Side-chain edits in a minibinder against an Aspergillaceae kinase domain protein

The target was a protein kinase domain-containing protein from Aspergillaceae, and the sequence used may represent one domain of it.

Target sequence: MTTFSLSEVSFVKQLKNSPVSCIFCTVWHEKDCILKVYHSPRPLPVKHRTQHGFCDRGHVPAFYGLIEHINPFHYLPYLQDFVEDTLYPNAILMEYVPDIHPIGLSNYSEKRLHKLQQILLEMHRAGVYHGVPYPRNMMVQITSDRVLWMDFDRAQTFTPQPIKQCHLNWLERETRMMKEFVEGLTADAKLGRIHETGFRPPKDEGREVSLNEEQGGL

The binder was a helical minibinder of 67 residues.

Starting sequence: MSSEFLKMWAKFVQEHPEKVDEEDIEDLREYYELYMKHKSGKLSEEERKKFEEKVEKLIKKLEEKLK

Predicted complex (target, then binder):
Amino acid sequence: MTTFSLSEVSFVKQLKNSPVSCIFCTVWHEKDCILKVYHSPRPLPVKHRTQHGFCDRGHVPAFYGLIEHINPFHYLPYLQDFVEDTLYPNAILMEYVPDIHPIGLSNYSEKRLHKLQQILLEMHRAGVYHGVPYPRNMMVQITSDRVLWMDFDRAQTFTPQPIKQCHLNWLERETRMMKEFVEGLTADAKLGRIHETGFRPPKDEGREVSLNEEQGGL
Amino acid sequence: MSSEFLKMWAKFVQEHPEKVDEEDIEDLREYYELYMKHKSGKLSEEERKKFEEKVEKLIKKLEEKLK
């Protein structure tokens, strides 16, 4: 793994701030990138999981690198929320994917929904548990056929060792949750098309991954 | 106490960037590194002295800038 300097990164704006991390739009080597800065050292295992071959096919944002032991006073005011941390902040640098939105009735298609389901199944076959497989993390790029999964902060990889039965149960639970979502959104789409002309969000989608936050978050 | 001091300075830099020069920022960068070592118990005797001097310097700077 190659460590690179934040001095090569230009901050553009903060996209999201949470108790766990801050997400920034940045420029690195003349391309738009996402820098996600964490309050604790937990992001290292997540970075490894996001590289399990899915980046090459565009199923997750491409991973560009890890930055450790950040001194937030080099990057004020952007990193001001990290000056009180008891441990050095760490960060990951990844692909900025423009024009993405959480999947919902306004961008629904059977093809997009089944592609998202297929990607999750591929993750499970590789031993990758997503941890938060909710609609807010299922992204559609409206300018293309691309769909992708986001937010691997709670992801775990159970390979190469034999996977424990409890972890197989966790993977099966995610498979069932996705199946229920696919069935529910498909049913809602049929009802919205027949009786209403407007968008109708799927259950459990919530506003916390709204177009403003997620479109800006990546 | 020391984390509160870092927070006060970060807020000052954000609210009054025109009153903060490059020397101030470099002092804060150095203080942060010493503070992190202090918290982990890894300051040498020489570094502890620098840490105390840097704290004194930054206190005086903030008081003067708030006039």

The site lay between target residues Ile70 and Pro89. It comprised a helical portion (Pro72, Phe73, His74, Pro77, Gln80 and Val83) and loop residues (Ile70, Asn71, Leu76 and Glu84 through Pro89), and the binder faced it with helices 1 and 2. All structures and binding outcomes here were computed, with no experimental measurement behind them. Each design was compared with the baseline, meaning the best design up to that point.

Design 1. Mutant: p.Tyr32Asn; predicted classification: strongly affinity-reducing. In the baseline, Tyr32 of binder helix 2 lay against target Asn71, Pro72, Phe73 and Tyr88. With asparagine, the binder could not be placed reliably on the target. A short polar amide probably could not replace a broad ring that bridged both ends of the site. The starting design remained the baseline.

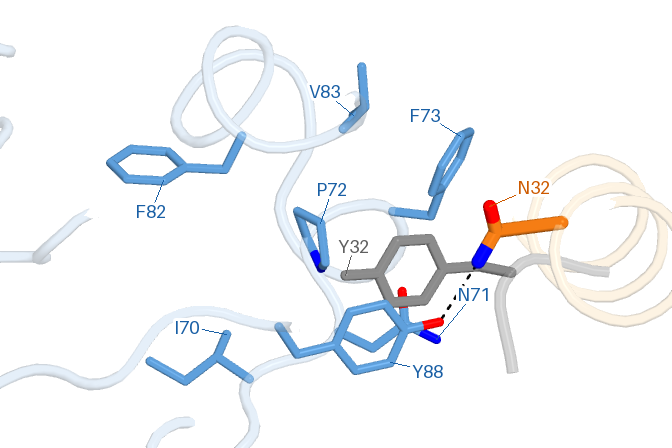
Close-up of p.Tyr32Asn among target Asn71, Pro72, Phe73, Val83 and Tyr88, with the old side chain in gray, the new one in orange and target residues in blue. These views use one predicted model apiece and draw its polar contacts as dashes; the description keeps to bonds found in a majority of the models.

Design 2. The binder received p.Gln14Ala, and the predicted outcome for binding was an improvement. Gln14, in helix 1, had rested against target Pro77 and Gln80 and formed a hydrogen bond with the latter, whereas alanine only grazed them. The reduced contact did not explain the gain. Possibly an exposed hydrogen bond was worth little, while alanine favored the helix. This design became the baseline.

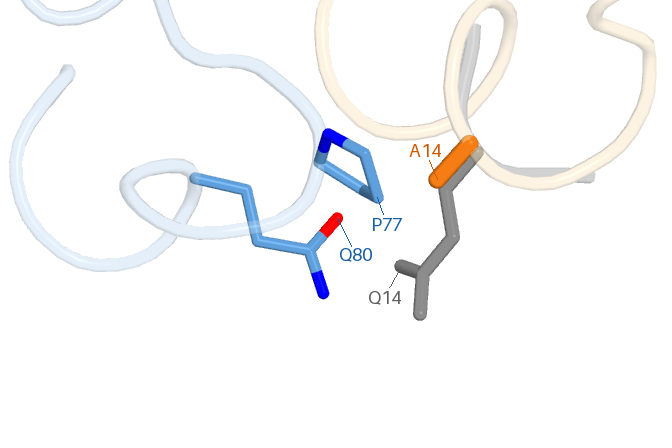
Close-up of p.Gln14Ala with target Pro77 and Gln80.

Design 3. With p.Lys39Arg, the target was expected to be held about as tightly as before. Lys39, in binder helix 2, had contacted target Thr86 and donated a hydrogen bond to the backbone of Asp85. Arginine retained the Thr86 contact and the positive charge but lost that bond, which apparently contributed little. The edit was not adopted at this step.

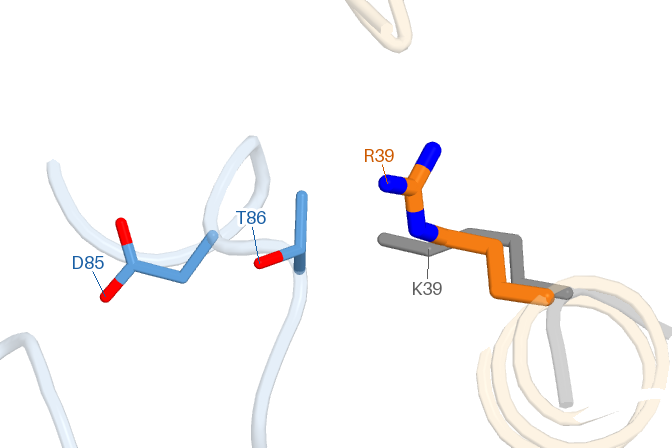
Close-up of p.Lys39Arg with target Asp85 and Thr86.

Design 4. The edit p.Val13Phe rendered the binder far less potent in predicted binding. Val13, in helix 1, had made a hydrophobic contact with target Leu76, and the phenylalanine variant had no dependable bound model. Since both side chains are nonpolar, the likelier problem was a ring too large for the available space. The baseline was kept.

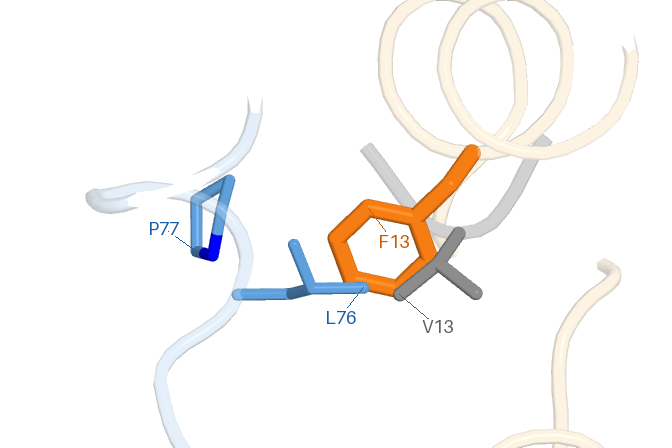
Close-up of p.Val13Phe with target Leu76 and Pro77.

Design 5. Mutant: p.Met36Phe + p.Lys39Arg; computed classification: strongly affinity-reducing. In binder helix 2, Met36 had nestled against target Leu87 and Tyr88, with Lys39 beside target Asp85 and Thr86. The position of the edited binder was uncertain. Because p.Lys39Arg alone had been neutral, the loss pointed to p.Met36Phe: flexible methionine may have followed the target loop in a way that a rigid ring could not. Neither edit was retained.

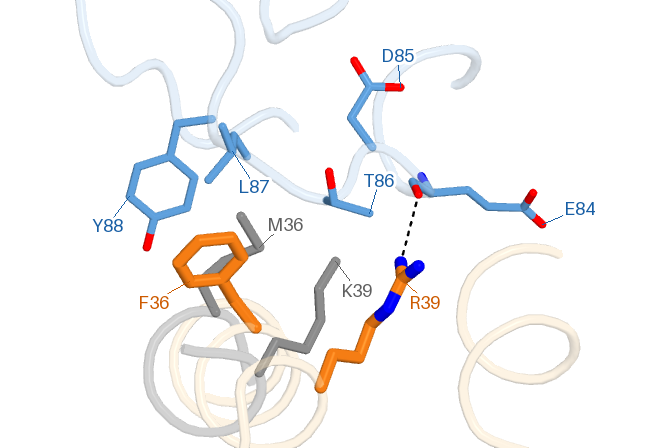
Close-up of p.Met36Phe + p.Lys39Arg with target residues Glu84 through Tyr88.

Design 6. After p.Leu6Asn was introduced, the modelled outcome for binding was a steep decline. Leu6, in binder helix 1, had pressed against the ring of target Phe73, and no trustworthy complex was obtained with asparagine. The two side chains are similar in size, so the loss probably came from placing a polar amide against a hydrophobic surface, perhaps compounded by asparagine's poor fit in helices. The baseline was unchanged.

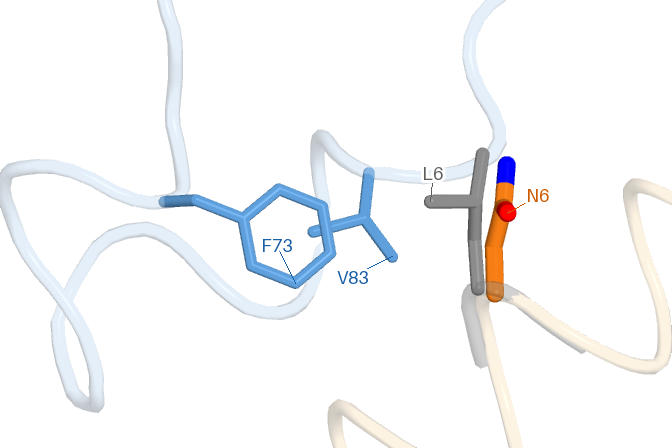
Close-up of p.Leu6Asn, laid onto the earlier design's pose, with target Phe73 and Val83.

Design 7. With p.Ser3Ala in place, the predicted hold on the target was about equally tight. Serine and alanine, near the start of binder helix 1, each only brushed target Glu84, suggesting that the hydroxyl was dispensable. Binder Glu4 also ceased to lie near the like charge of Glu84, without evident benefit. The edit was not carried forward.

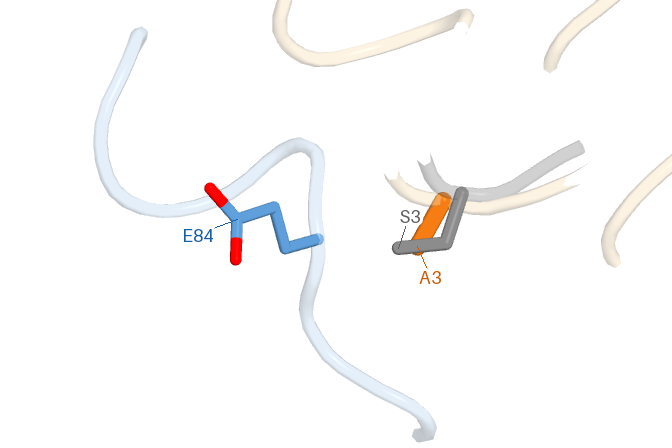
Close-up of p.Ser3Ala with target Glu84.

Design 8. The edit p.Ile25Trp made the binder a much weaker predicted partner for the target. Ile25, in helix 2, had made only marginal contact with target Phe73. The tryptophan variant had no well-defined binding position. The bulky indole may have crowded Phe73 or the binder's own helices, so a light contact did not necessarily mean spare room. The baseline stood.

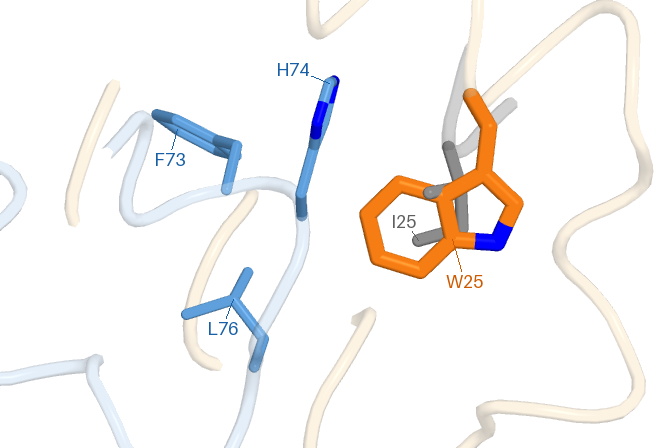
Close-up of p.Ile25Trp with target Phe73, His74 and Leu76.

Design 9. Mutant: p.Lys39Arg + p.Val55Phe; predicted classification: affinity-enhancing. Binder Arg39 again kept the contact with target Thr86 and lost the hydrogen bond to the Asp85 backbone. Position 55, in binder helix 3, made no consistent target contact as either residue. Elsewhere, binder Ser3 settled against target Glu84, and binder Glu4 was no longer close to that like charge. As p.Lys39Arg alone had been neutral, the gain probably depended on Phe55, alone or together with Arg39. It may have altered packing among the binder's helices, but the contacts did not establish a mechanism. Both edits entered the baseline.

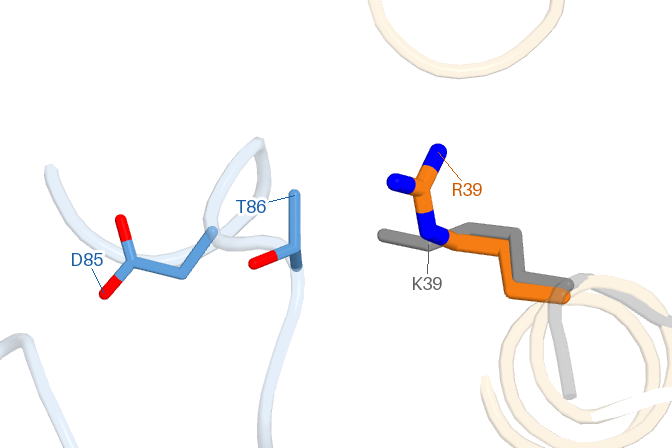
Close-up of p.Lys39Arg with target Asp85 and Thr86.

Design 10. The binder was given p.Ile25Ala + p.Leu28Phe, and the computed outcome for binding was a large decline. Both helix 2 residues had faced target Phe73, Ile25 lightly and Leu28 closely. The variant could not be located on the target with confidence. Removing bulk at one position and adding it at the next turn may have spoiled the fit around Phe73, although the separate effects were unresolved. Both edits were discarded.

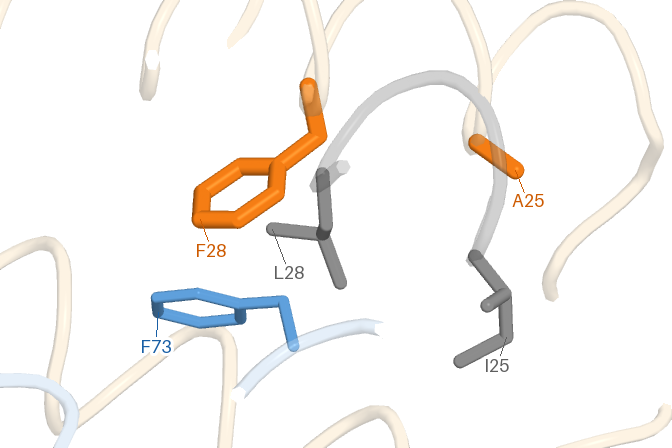
Close-up of p.Ile25Ala + p.Leu28Phe with target Phe73.

Design 11. With p.Glu33Gln, the target was expected to be held much more weakly. Glu33, in binder helix 2, had formed hydrogen bonds with target Asn71 and Tyr88 and had lain against the Tyr88 ring. Glutamine gave no reliable bound arrangement despite its nearly identical shape. This suggested a need for the carboxylate, a strong acceptor for the asparagine amide and the tyrosine hydroxyl. The baseline was kept.

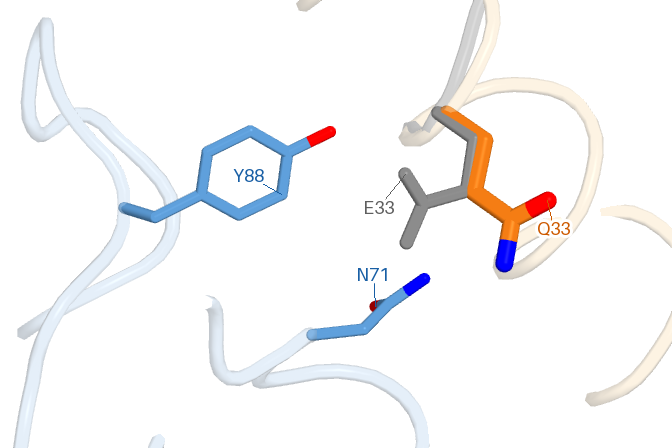
Close-up of p.Glu33Gln, laid onto the earlier design's pose, with target Asn71 and Tyr88.

Design 12. The edit p.Arg29Val rendered the binder more potent in predicted binding. Arg29, in helix 2, had contacted target Phe73 and His74, with a hydrogen bond to His74 and a backbone hydrogen bond to Asn71. Valine gave up the His74 bond, preserved the other interactions and also came to rest against Asn71. A compact nonpolar group may have fitted here at less cost than a long, flexible, charged one. The gain came even though binder Glu4 returned to the vicinity of target Glu84. This design became the baseline.

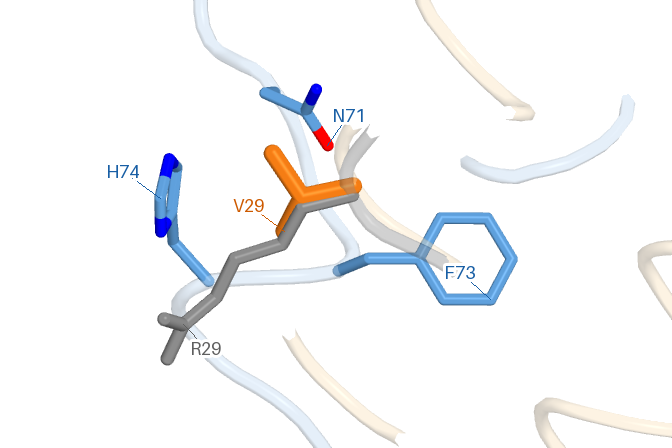
Close-up of p.Arg29Val with target Asn71, Phe73 and His74.

Design 13. Mutant: p.Leu28Phe + p.Glu33Arg; modelled classification: strongly affinity-reducing. In binder helix 2, Leu28 had abutted target Phe73, and Glu33 had bonded to target Asn71 and Tyr88. No credible placement emerged for the variant. Arginine removed the carboxylate implicated by design 11, while Phe28 had also been present in design 10, so either edit or both could have been responsible. Neither was adopted.

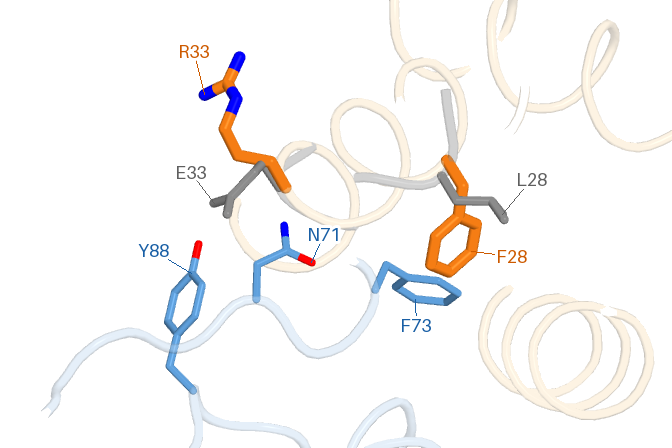
Close-up of p.Leu28Phe + p.Glu33Arg, laid onto the earlier design's pose, with target Asn71, Phe73 and Tyr88.

Design 14. The edit p.Ser3Arg was made, and the predicted outcome for binding was little or no change. Binder Ser3 had by now been resting against target Glu84. Arginine only skimmed that residue and formed no salt bridge, despite its opposite charge, while binder Tyr32 gained contact with target Val83. Together with design 7, this suggested a tolerant position at the interface edge. The baseline retained serine.

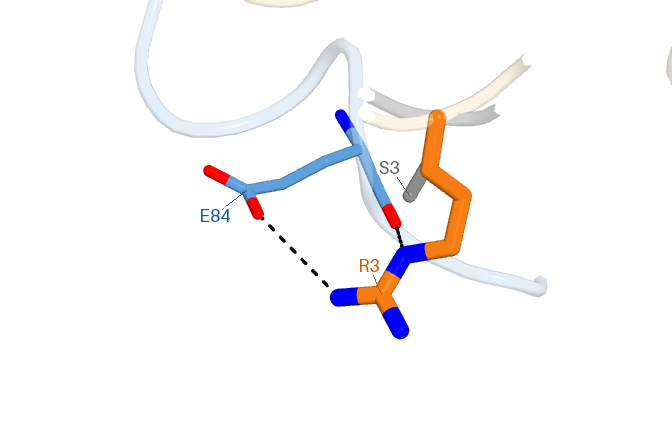
Close-up of p.Ser3Arg with target Glu84.

Design 15. With p.Ala10Leu, the computed hold on the target was weaker. Ala10, in binder helix 1, had fitted against target Leu76, Gln80 and Val83. Leucine kept Leu76 and Val83 and reached Phe73, but lost Gln80. Binder Tyr32 gained contact with Val83, while binder Ser3 and Glu4 drew away from target Glu84. The larger side chain may have nudged helix 1 out of its close fit. The edit was rejected.

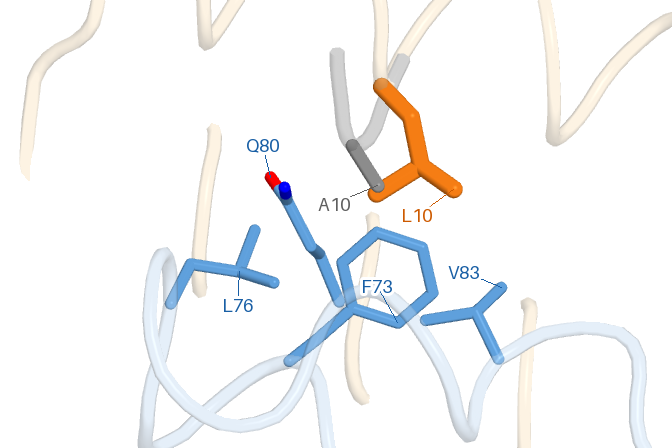
Close-up of p.Ala10Leu with target Phe73, Leu76, Gln80 and Val83.

Design 16. The edit p.Glu33Asp left the binder about equally potent in predicted binding. Aspartate maintained the hydrogen bonds to target Asn71 and Tyr88 but no longer lay against the Tyr88 ring, and binder Tyr32 gained contact with target Val83. Set beside the glutamine result, this suggested that the acidic group mattered more than side-chain length. The baseline retained glutamate.

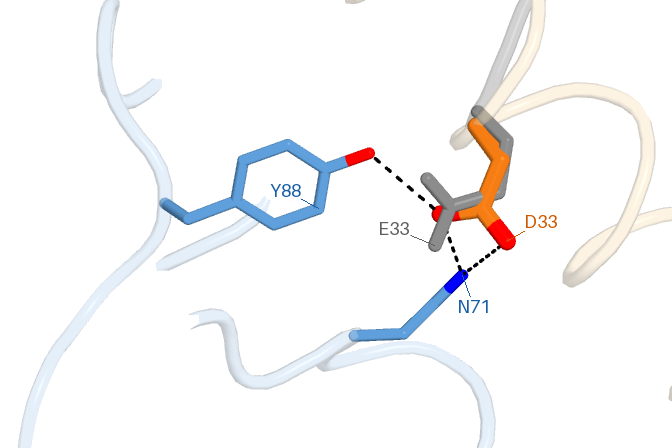
Close-up of p.Glu33Asp with target Asn71 and Tyr88.

The best overall was design 12, carrying p.Gln14Ala + p.Arg29Val + p.Lys39Arg + p.Val55Phe. Its predicted binding was far better than that of the starting design, and its interface was modelled with confidence.

Final sequence: MSSEFLKMWAKFVAEHPEKVDEEDIEDLVEYYELYMKHRSGKLSEEERKKFEEKFEKLIKKLEEKLK

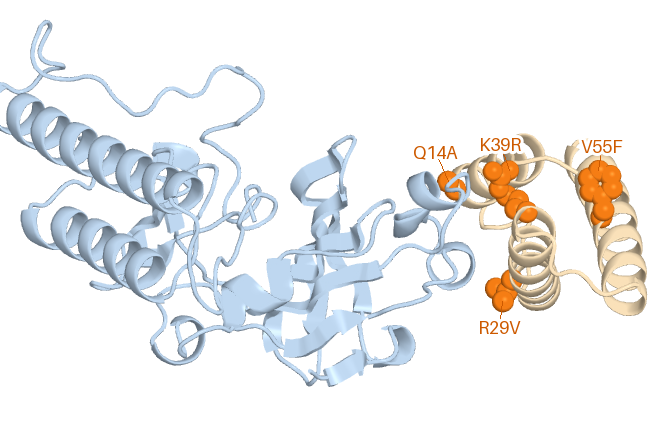
The whole final complex, with the target in pale blue, the binder in pale orange and the side chains that differ from the start as orange spheres.

Overall, the predictions favored a close-fitting nonpolar surface around target Phe73, supplied by binder Leu6, Leu28, Val29 and the broad ring of Tyr32. They also favored small Ala10 and Val13 against target Leu76, flexible Met36 against target Leu87 and Tyr88, and glutamate or aspartate at binder position 33 to bond with target Asn71 and Tyr88. Binder Lys7 kept a salt bridge with target Glu84, though its importance was untested. Alanine was preferred to glutamine at binder position 14, positions 3 and 39 tolerated the edits tried, and Phe55 appeared helpful in combination with Arg39. The predictions argued against asparagine at binder positions 6 or 32, loss of the acid at 33, and added bulk at 10, 13, 25 and probably 36. Phenylalanine at 28 was also suspect, but was seen only alongside other edits.